# Tuning a nanobody against a Nostocales RelE family toxin

The starting design is a 120-residue nanobody that sits across helices and strands of a RelE family toxin, from a type II toxin-antitoxin system of Nostocales. All structures and binding outcomes here are computed rather than measured.

Target sequence: MNEYQVIFSRSAQKEIDNLPTEVIGRISPKIEALAVEPRPNGCKKLSGQLSTWRIKVGDYRVIYKVNDDNRILEVVMVGPSKSSIQVG

Starting nanobody: QVQLQESGGGLVQAGGSLRLSCAASGSLSNIIRMGWYRQAPGKQRELVAAIIKGSLLMYANSVKGRFTISRDNAANTVYLQMNSLKPEDTAVYYCNVRLARPGGGKENYWGQGTQVTVSS

Here is the predicted structure of the unmutated complex.
């Protein structure tokens, strides 16, 4: 069973660079777990967007796209739960 | 003051491998990021791989599955294992260390760069 390859969009890279250390410590294991199970309990599929999902980590959310055929998971946004979704 | 010493670049045939190293020394505290960027002629510098806050690994889409970043915490050294190299990977590779300062400032340190050339 091959794990998914996790990659980060340019916008997600910028957002992650500015997150507090404590937040990164909580988000990192959740992102690692997505490589094994891209649709964990509590995730939501975002309507109106192709293959786009969201998990919450405290007051933050991780928005990602999943390509099951190639087993690629792309993190497209990491930010406070009140942030608007951006199509990248 | 932080000094970065890069090594491991060179000329390699397509399909080959290289391992880059970056040893960081000096006043290293509160490391936000250690990683690698690259810049090809006529292009903007782009992220290749980074370790954020010692725990989160980030990779550019173009190197997924081929490159691996790792770190020796005791030596403050970050490595980039580059496998299945392509001519498109030809660039100057730069080590980057980003620190948080007391009072909320951030400092970026860059190496002088090491050339990686992949021949077809």
């Amino acid at each position: 069973m091959n794990e998914y390859q996790v990659i980060f969009s340019r916008s997600a890279q910028k957002e992650i660079d500015n997150l507090p250390t404590e937040v990164i410590g909580r988000i990192s294991p959740k992102i690692e777990a997505l490589a094994v199970e891209p649709r964990p309990n509590g995730c939501k599929k975002l309507s109106g967007q192709l293959s786009t999902w969201r998990i919450k980590v405290g007051d933050y959310r991780v928005i990602y796209k999943v390509n099951d055929d190639n087993r690629i998971l792309e993190v497209v946004m990491v930010g406070p739960s009140k942030s608007s979704i951006q199509v990248g | 003051q932080v000094q970065l010493q890069e090594s491991g670049g060179g000329l390699v045939q397509a399909g080959g491998s290289l391992r880059l190293s970056c040893a960081a020394s000096g006043s290293l505290s509160n490391i936000i990021r250690m990683g690698w960027y690259r810049q090809a002629p006529g292009k903007q510098r782009e992220l290749v791989a980074a370790i954020i806050k010692g725990s989160l690994l980030m990779y550019a889409n173009s190197v997924k599955g081929r490159f691996t970043i790792s770190r020796d915490n005791a030596a403050n050294t970050v490595y980039l294992q580059m496998n299945s190299l392509k001519p498109e990977d030809t660039a100057v590779y730069y080590c980057n260390v980003r620190l948080a300062r007391p009072g909320g400032g951030k400092e970026n340190y860059w190496g002088q760069g090491t050339q990686v050339t992949v021949s077809s």

Numbering is sequential along each chain, with no antibody scheme. In the binder's CDR2, I52, L56 and M58 cover a patch formed by target F8, Q13, I16, I24 and S28, while K53 and S55 add hydrogen bonds. Binder R33 (CDR1) and R98 (CDR3) form salt bridges with target D17, and K106 (CDR3) hydrogen-bonds to target N18. Framework residues L47, N61 and K64 also touch the toxin.

Each trial modifies the baseline, meaning the best design so far, and is compared with it.

## Trial 1: K53R

Put simply, K53R is predicted to leave binding about as tight as before. In CDR2, lysine hydrogen-bonds to target T21 and the L19 backbone. Arginine loses those bonds but still rests against T21 and I24, which suggests that the packing matters more. The baseline keeps lysine.

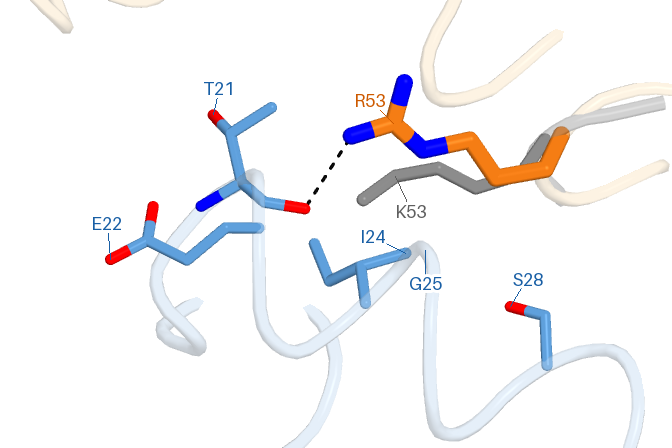
K53R, with the old binder laid onto the new pose, the old side chain in gray, the new in orange, and target T21, E22, I24, G25 and S28 in blue. The close-ups each come from a single predicted structure, whose polar contacts are dashed; the text goes by what most predictions agree on, which may be fewer bonds.

## Trial 2: Y59W

With Y59W, predicted affinity is roughly maintained. This CDR2 tyrosine only grazes target I7 and F8, and the larger tryptophan only grazes I7. The pose shifts, gaining backbone hydrogen bonds elsewhere while giving up contacts such as binder I52 on target I16, apparently an even trade. The change is not kept.

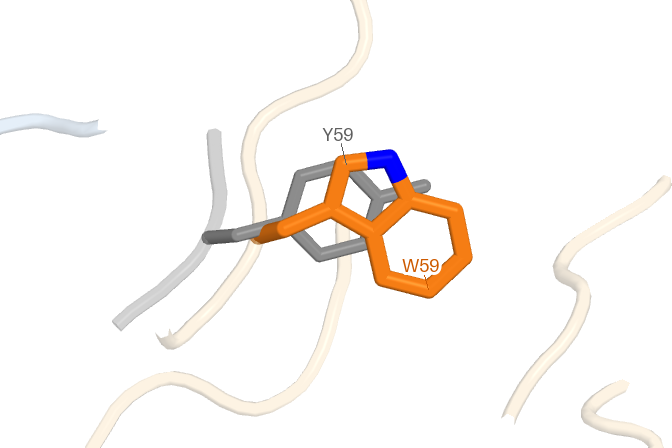
Y59W, with no target residue close enough to draw.

## Trial 3: K106L

Against the baseline, K106L is predicted to bind worse. The CDR3 lysine donates a hydrogen bond to target N18, which a leucine side chain cannot do, and the variant has no reliable pose. This edge of the site probably prefers a polar partner, and K106 stays.

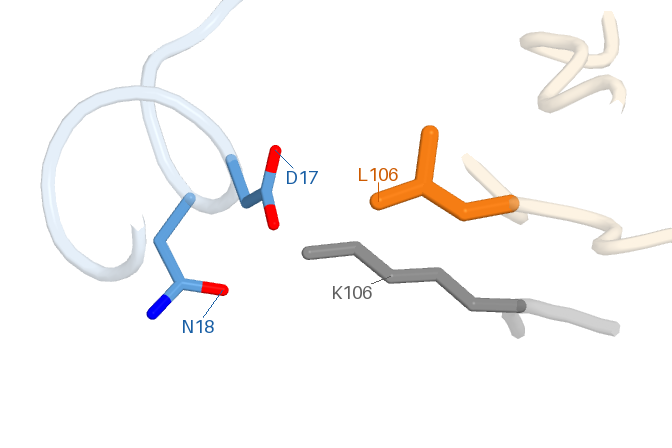
K106L beside target D17 and N18.

## Trial 4: R33K and I52P

The predicted affinity of the R33K/I52P variant comes out behind the baseline. R33 in CDR1 pairs with target D17, and I52 in CDR2 leans on target I16. Lysine keeps the charge but lacks arginine's forked hydrogen-bonding group, while proline constrains the backbone. The variant cannot be placed confidently, either change could be responsible, and both are dropped.

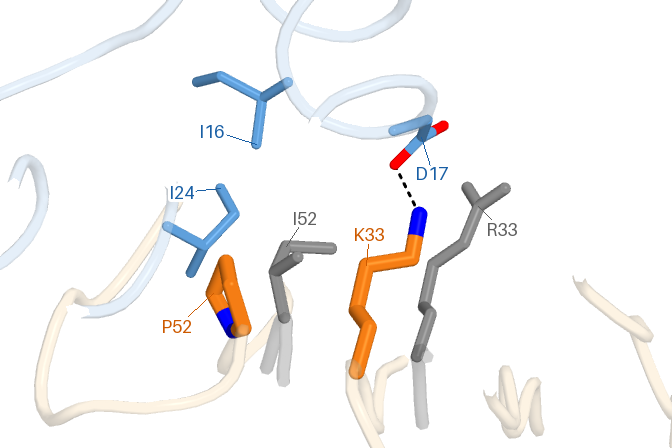
I52P and R33K near target I16, D17 and I24.

## Trial 5: M58H

M58H is expected to make the binder stick less tightly. The flexible CDR2 methionine lies against target F8, Q13 and I16, whereas the histidine variant finds no dependable pose. A rigid, more polar ring plausibly fits this largely hydrophobic patch poorly. Methionine stays.

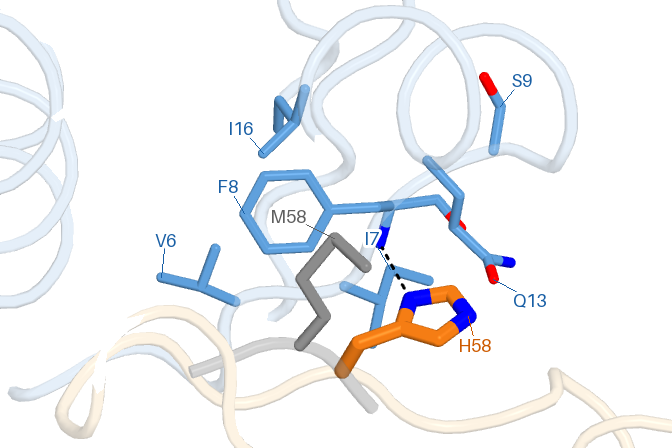
M58H among target V6, I7, F8, S9, Q13 and I16.

## Trial 6: L57I

After L57I, computed affinity holds about steady. This CDR2 leucine only brushes target F8, and isoleucine makes no lasting contact, so there seems little to gain or lose between these similar side chains. The baseline is unchanged.

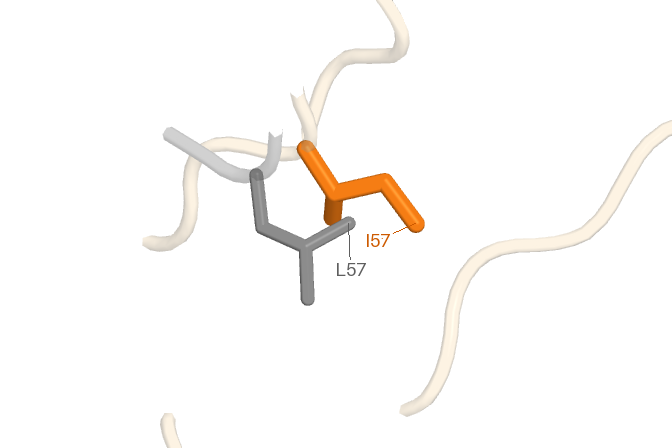
L57I, with no target residue within drawing range.

## Trial 7: S55M

Compared with the baseline, S55M is predicted to bind better. The CDR2 serine has a backbone hydrogen bond to target S28, while methionine merely skims target E32.

The likelier explanation is the accompanying shift in pose. Binder K53 now makes a backbone hydrogen bond to S28 and meets target G25, and binder L56 reaches E32. In exchange, I52 leaves target I16, and K53 leaves target L19 and I24. S55M joins the baseline.

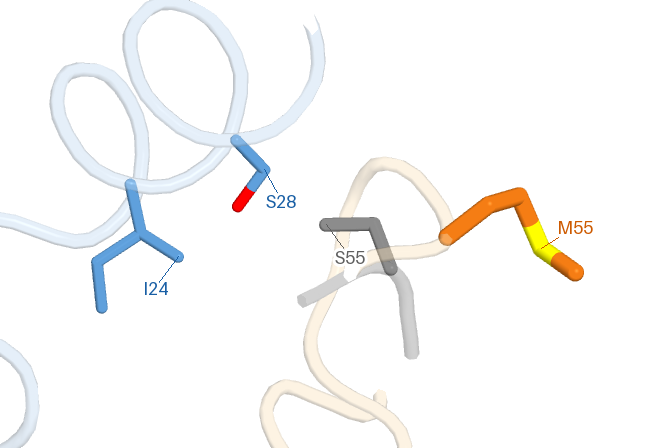
S55M with target I24 and S28.

## Trial 8: L57K

The L57K variant falls behind the baseline in predicted affinity. In the current pose, CDR2's L57 has a backbone hydrogen bond to target E32. Lysine forms no salt bridge with that glutamate and just grazes target F8. The binder moves, restoring I52 on target I16 but losing K53's new contacts with target G25 and S28, which looks like a partial undoing of the previous shift. Leucine stays.

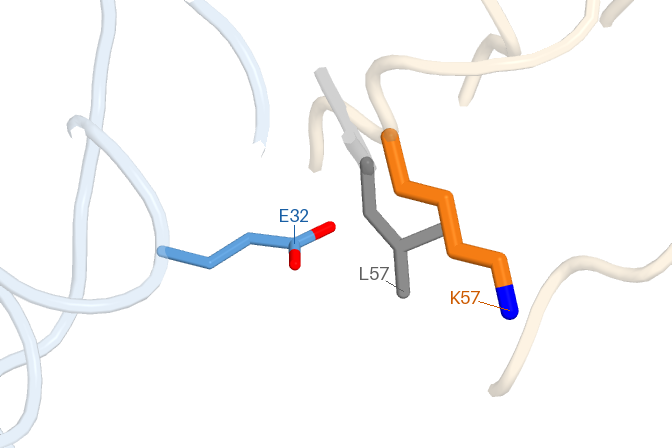
L57K near target E32.

## Trial 9: G105R and N108D

Together, G105R and N108D are predicted to make the binder stick far more tightly. Neither CDR3 position holds a steady contact with the target before or after, so direct contacts do not explain the gain.

Elsewhere, framework E46 gains a salt bridge with target R10, binder Y59 replaces K64 against target Q5, and binder R98 loses its salt bridge with target D17. The new charges may influence the loop's shape, but their effects cannot be separated. Both are carried forward.

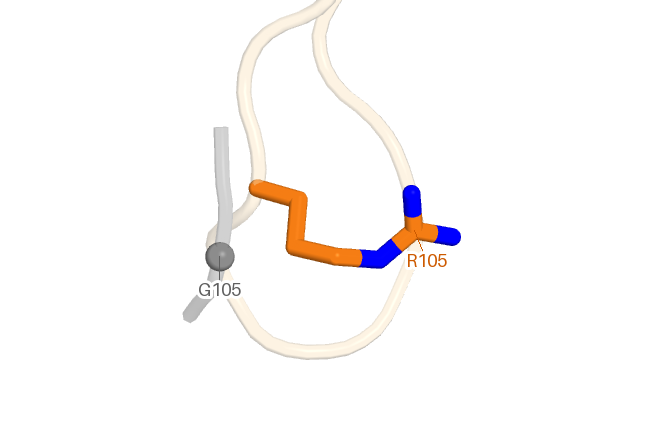
G105R, with no target residue near enough to show.

## Trial 10: G54Q and L56I

With G54Q and L56I, both in CDR2, predicted affinity worsens sharply. G54 sits lightly against target S28 and P29, and L56 nestles against target F8, S28, I31 and E32. No trustworthy pose emerges for the variant. Glutamine may strain a turn that needs glycine, or isoleucine's branching near the backbone may spoil the fit. Neither is kept.

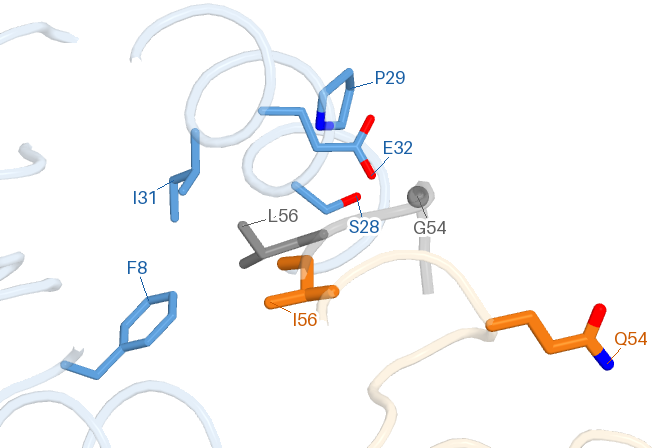
L56I and G54Q with target F8, S28, P29, I31 and E32.

## Trial 11: K53L and R98K

Relative to the baseline, K53L with R98K is computed to bind far worse. K53 in CDR2 lies along target T21 and G25 with a backbone hydrogen bond to S28, and R98 in CDR3 hydrogen-bonds to the target's D17 backbone. The variant's placement is uncertain. Both replacements shorten the side chain and leucine also removes a charge, so either could matter. The baseline stands.

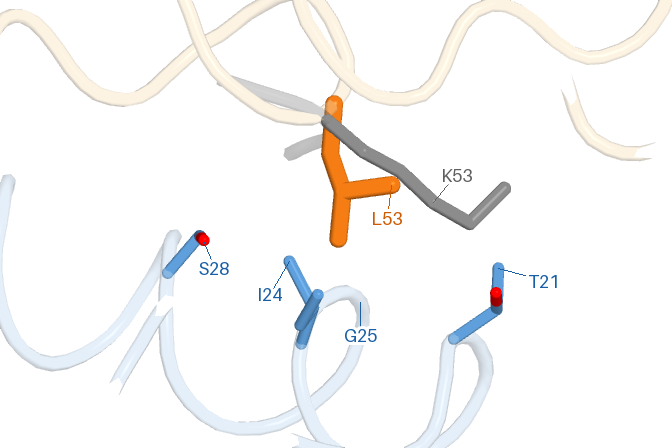
K53L, with the variant laid onto the earlier pose, beside target T21, I24, G25 and S28.

## Trial 12: L57K alongside R105 and D108

On this baseline, the predicted affinity of L57K comes out far behind. Position 57 again trades its backbone hydrogen bond to target E32 for a glancing touch on F8. As the pose shifts, the salt bridge from binder E46 to target R10 also breaks, and binder I32 leaves target T21. Having these to lose may explain the larger penalty. The change is discarded.

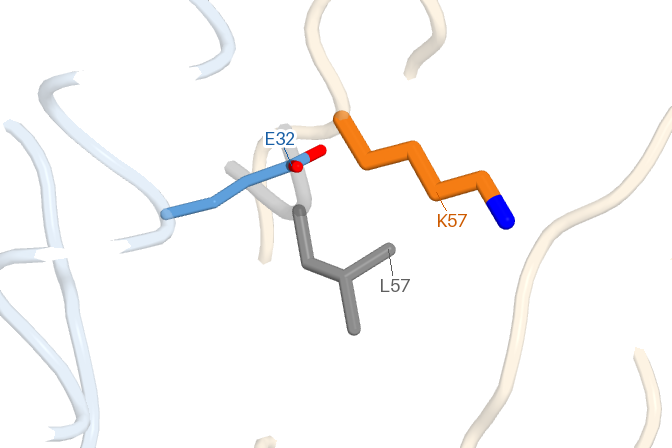
L57K beside target E32.

## Trial 13: L57N and M58I

In short, L57N and M58I give tighter predicted binding. In CDR2, asparagine gives up the backbone hydrogen bond to target E32 and only brushes V6, while isoleucine keeps methionine's packing against target F8. These contacts offer no clear explanation. Isoleucine's preference for extended backbones may help beside the target strand, but neither change is tested alone. Both enter the baseline.

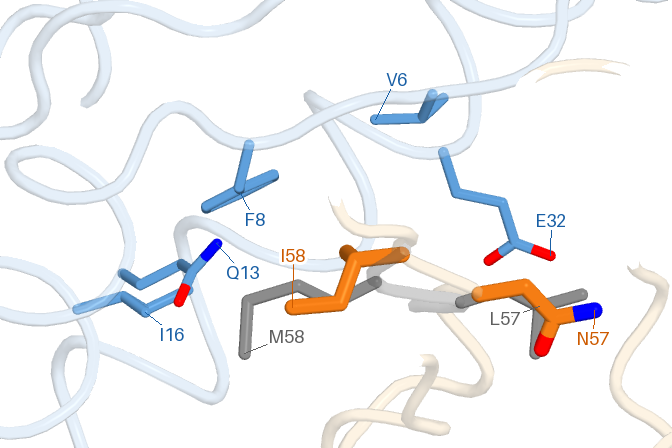
M58I and L57N with target V6, F8, Q13, I16 and E32.

## Trial 14: R33V and L56E

After R33V and L56E, modelled affinity drops steeply. Valine cannot reproduce the CDR1 salt bridge to target D17. In CDR2, glutamate would put a negative charge where leucine rests on target S28, I31 and the acidic E32. Both are plausible liabilities, though there is no reliable pose to inspect. Neither is retained.

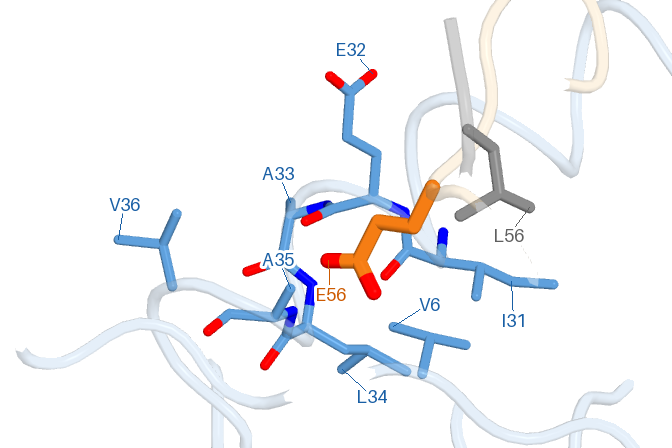
L56E, with the variant laid onto the earlier pose, near target V6 and I31 through V36.

## Trial 15: N57K

Against the baseline, N57K is predicted to be far worse. Asparagine's faint contact with target V6 disappears and the binder shifts, separating its E46 from target R10, L56 from target E32 and Y59 from target Q5. Asparagine already lacks the backbone bond to E32, so losing that bond cannot be the general problem with lysine here. More likely, it disturbs how the whole binder seats. N57 stays.

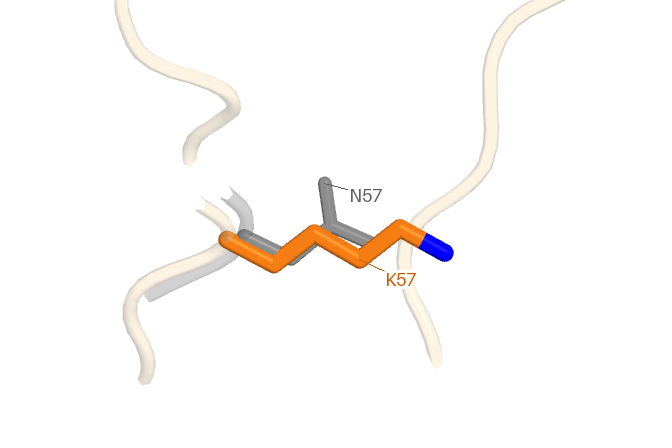
N57K, with the old binder laid onto the new pose and no target residue close enough to draw.

## Trial 16: G54S

The G54S variant lands far behind the baseline in computed affinity. Neither residue steadily touches the target, yet the pose moves, pulling binder L56 off target I31 and E32 and binder Y59 off target Q5. Glycine probably permits a CDR2 backbone shape that even serine disfavors, which could also bear on the earlier G54Q result. Glycine is kept.

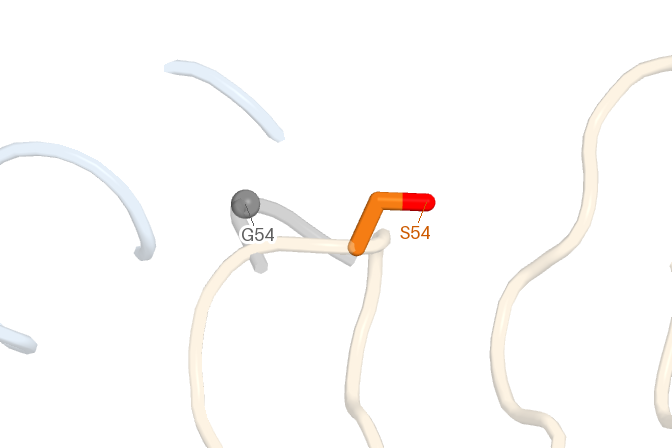
G54S, with the old binder laid onto the new pose and no target residue in drawing range.

## Trial 17: L56Y and Y59H

L56Y and Y59H are expected to make the binder stick far less tightly. In CDR2, L56 fits against target S28, I31 and E32, while Y59 now rests on target Q5 and pairs backbone to backbone with V6 and F8. The variant has no convincing pose. Tyrosine may be too bulky at 56, or histidine may support the strand pairing less well. Both are dropped.

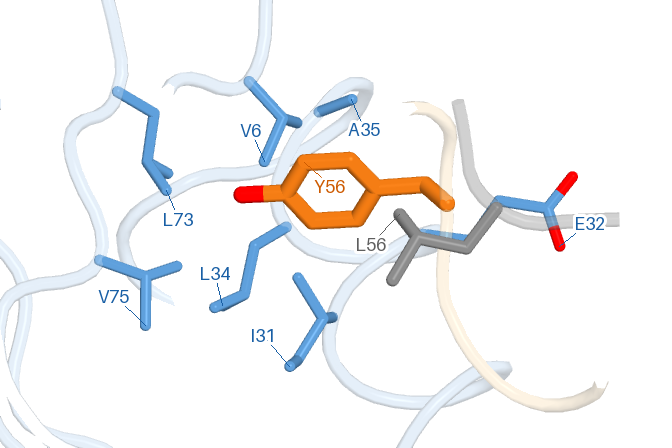
L56Y, with the variant laid onto the earlier pose, among target V6, I31, E32, L34, A35, L73 and V75.

## Trial 18: M55S

With M55S, predicted affinity improves. Methionine at this CDR2 position leans on target E32, whereas serine hydrogen-bonds to it, and a hydroxyl is a natural partner for a carboxylate. This reverses trial 7, where serine's contact was with target S28, so the preferred residue seems to depend on the pose and surrounding sequence. Serine is carried forward.

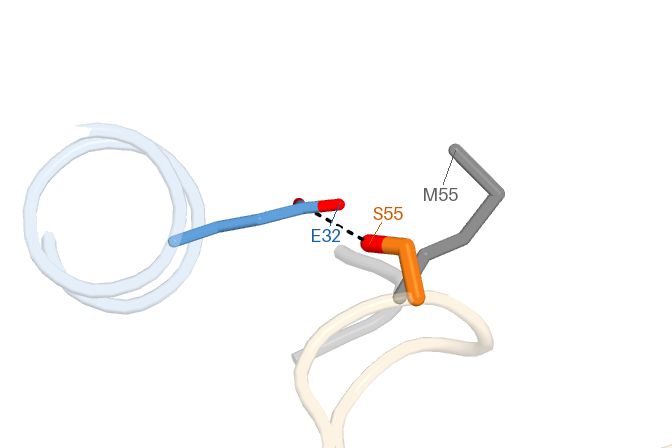
M55S next to target E32.

## Trial 19: K53G and I58M

Set against the baseline, K53G with I58M is predicted to bind worse. In CDR2, lysine's packing on target I24 and G25 dwindles to glycine's light touch on I24 and S28, and binder I32 loses target T21. Position 58 meets target F8 either way. That points toward K53G, although the pair does not isolate it. Neither is kept.

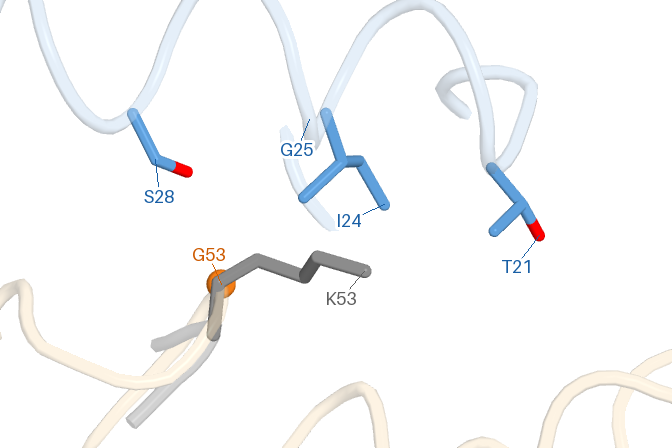
K53G with target T21, I24, G25 and S28.

## The final design and what the target wants

The best design is the one from trial 18. It differs from the start by L57N, M58I, G105R and N108D, and its predicted binding is far better, with a confidently modelled interface.

Final nanobody: QVQLQESGGGLVQAGGSLRLSCAASGSLSNIIRMGWYRQAPGKQRELVAAIIKGSLNIYANSVKGRFTISRDNAANTVYLQMNSLKPEDTAVYYCNVRLARPGGRKEDYWGQGTQVTVSS

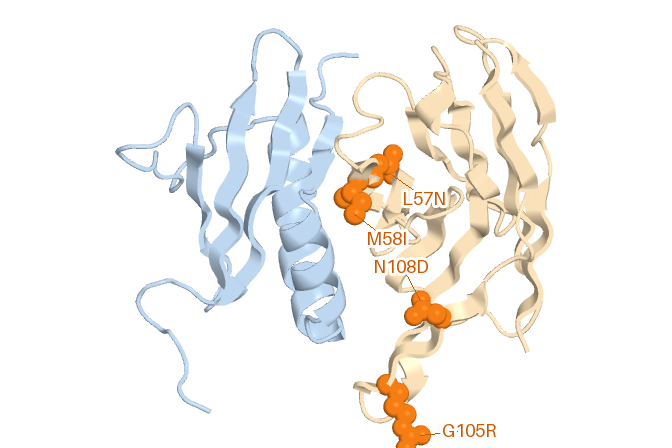
The final complex, with the target pale blue, the binder pale orange and the side chains that differ from the start as orange spheres.

The predictions favor a CDR2 that spans the target's strand and helix. On the strand side, that means a hydrophobic residue at binder 58 against target F8, and Y59 resting on target Q5 while its backbone pairs with V6 and F8. On the helix side, they favor leucine at 56 against target S28, I31 and E32, a long lysine or arginine at 53 near target I24, and glycine at 54. In the final pose, serine at 55 suits target E32.

Around this core, the favored contacts are largely polar: binder R33 with target D17, framework E46 with target R10, and binder R98 and K106 with the target backbone around D17. R105 and D108 are favored as a pair despite making no steady contact.

The clearest things the predictions advise against are lysine at binder 57, serine at 54, histidine at 58 and leucine at 106. Replacing R33 or L56 also looks risky, though that evidence comes only from paired changes. Positions that hardly touch this target can still move the whole binder, so check the entire predicted pose after every change.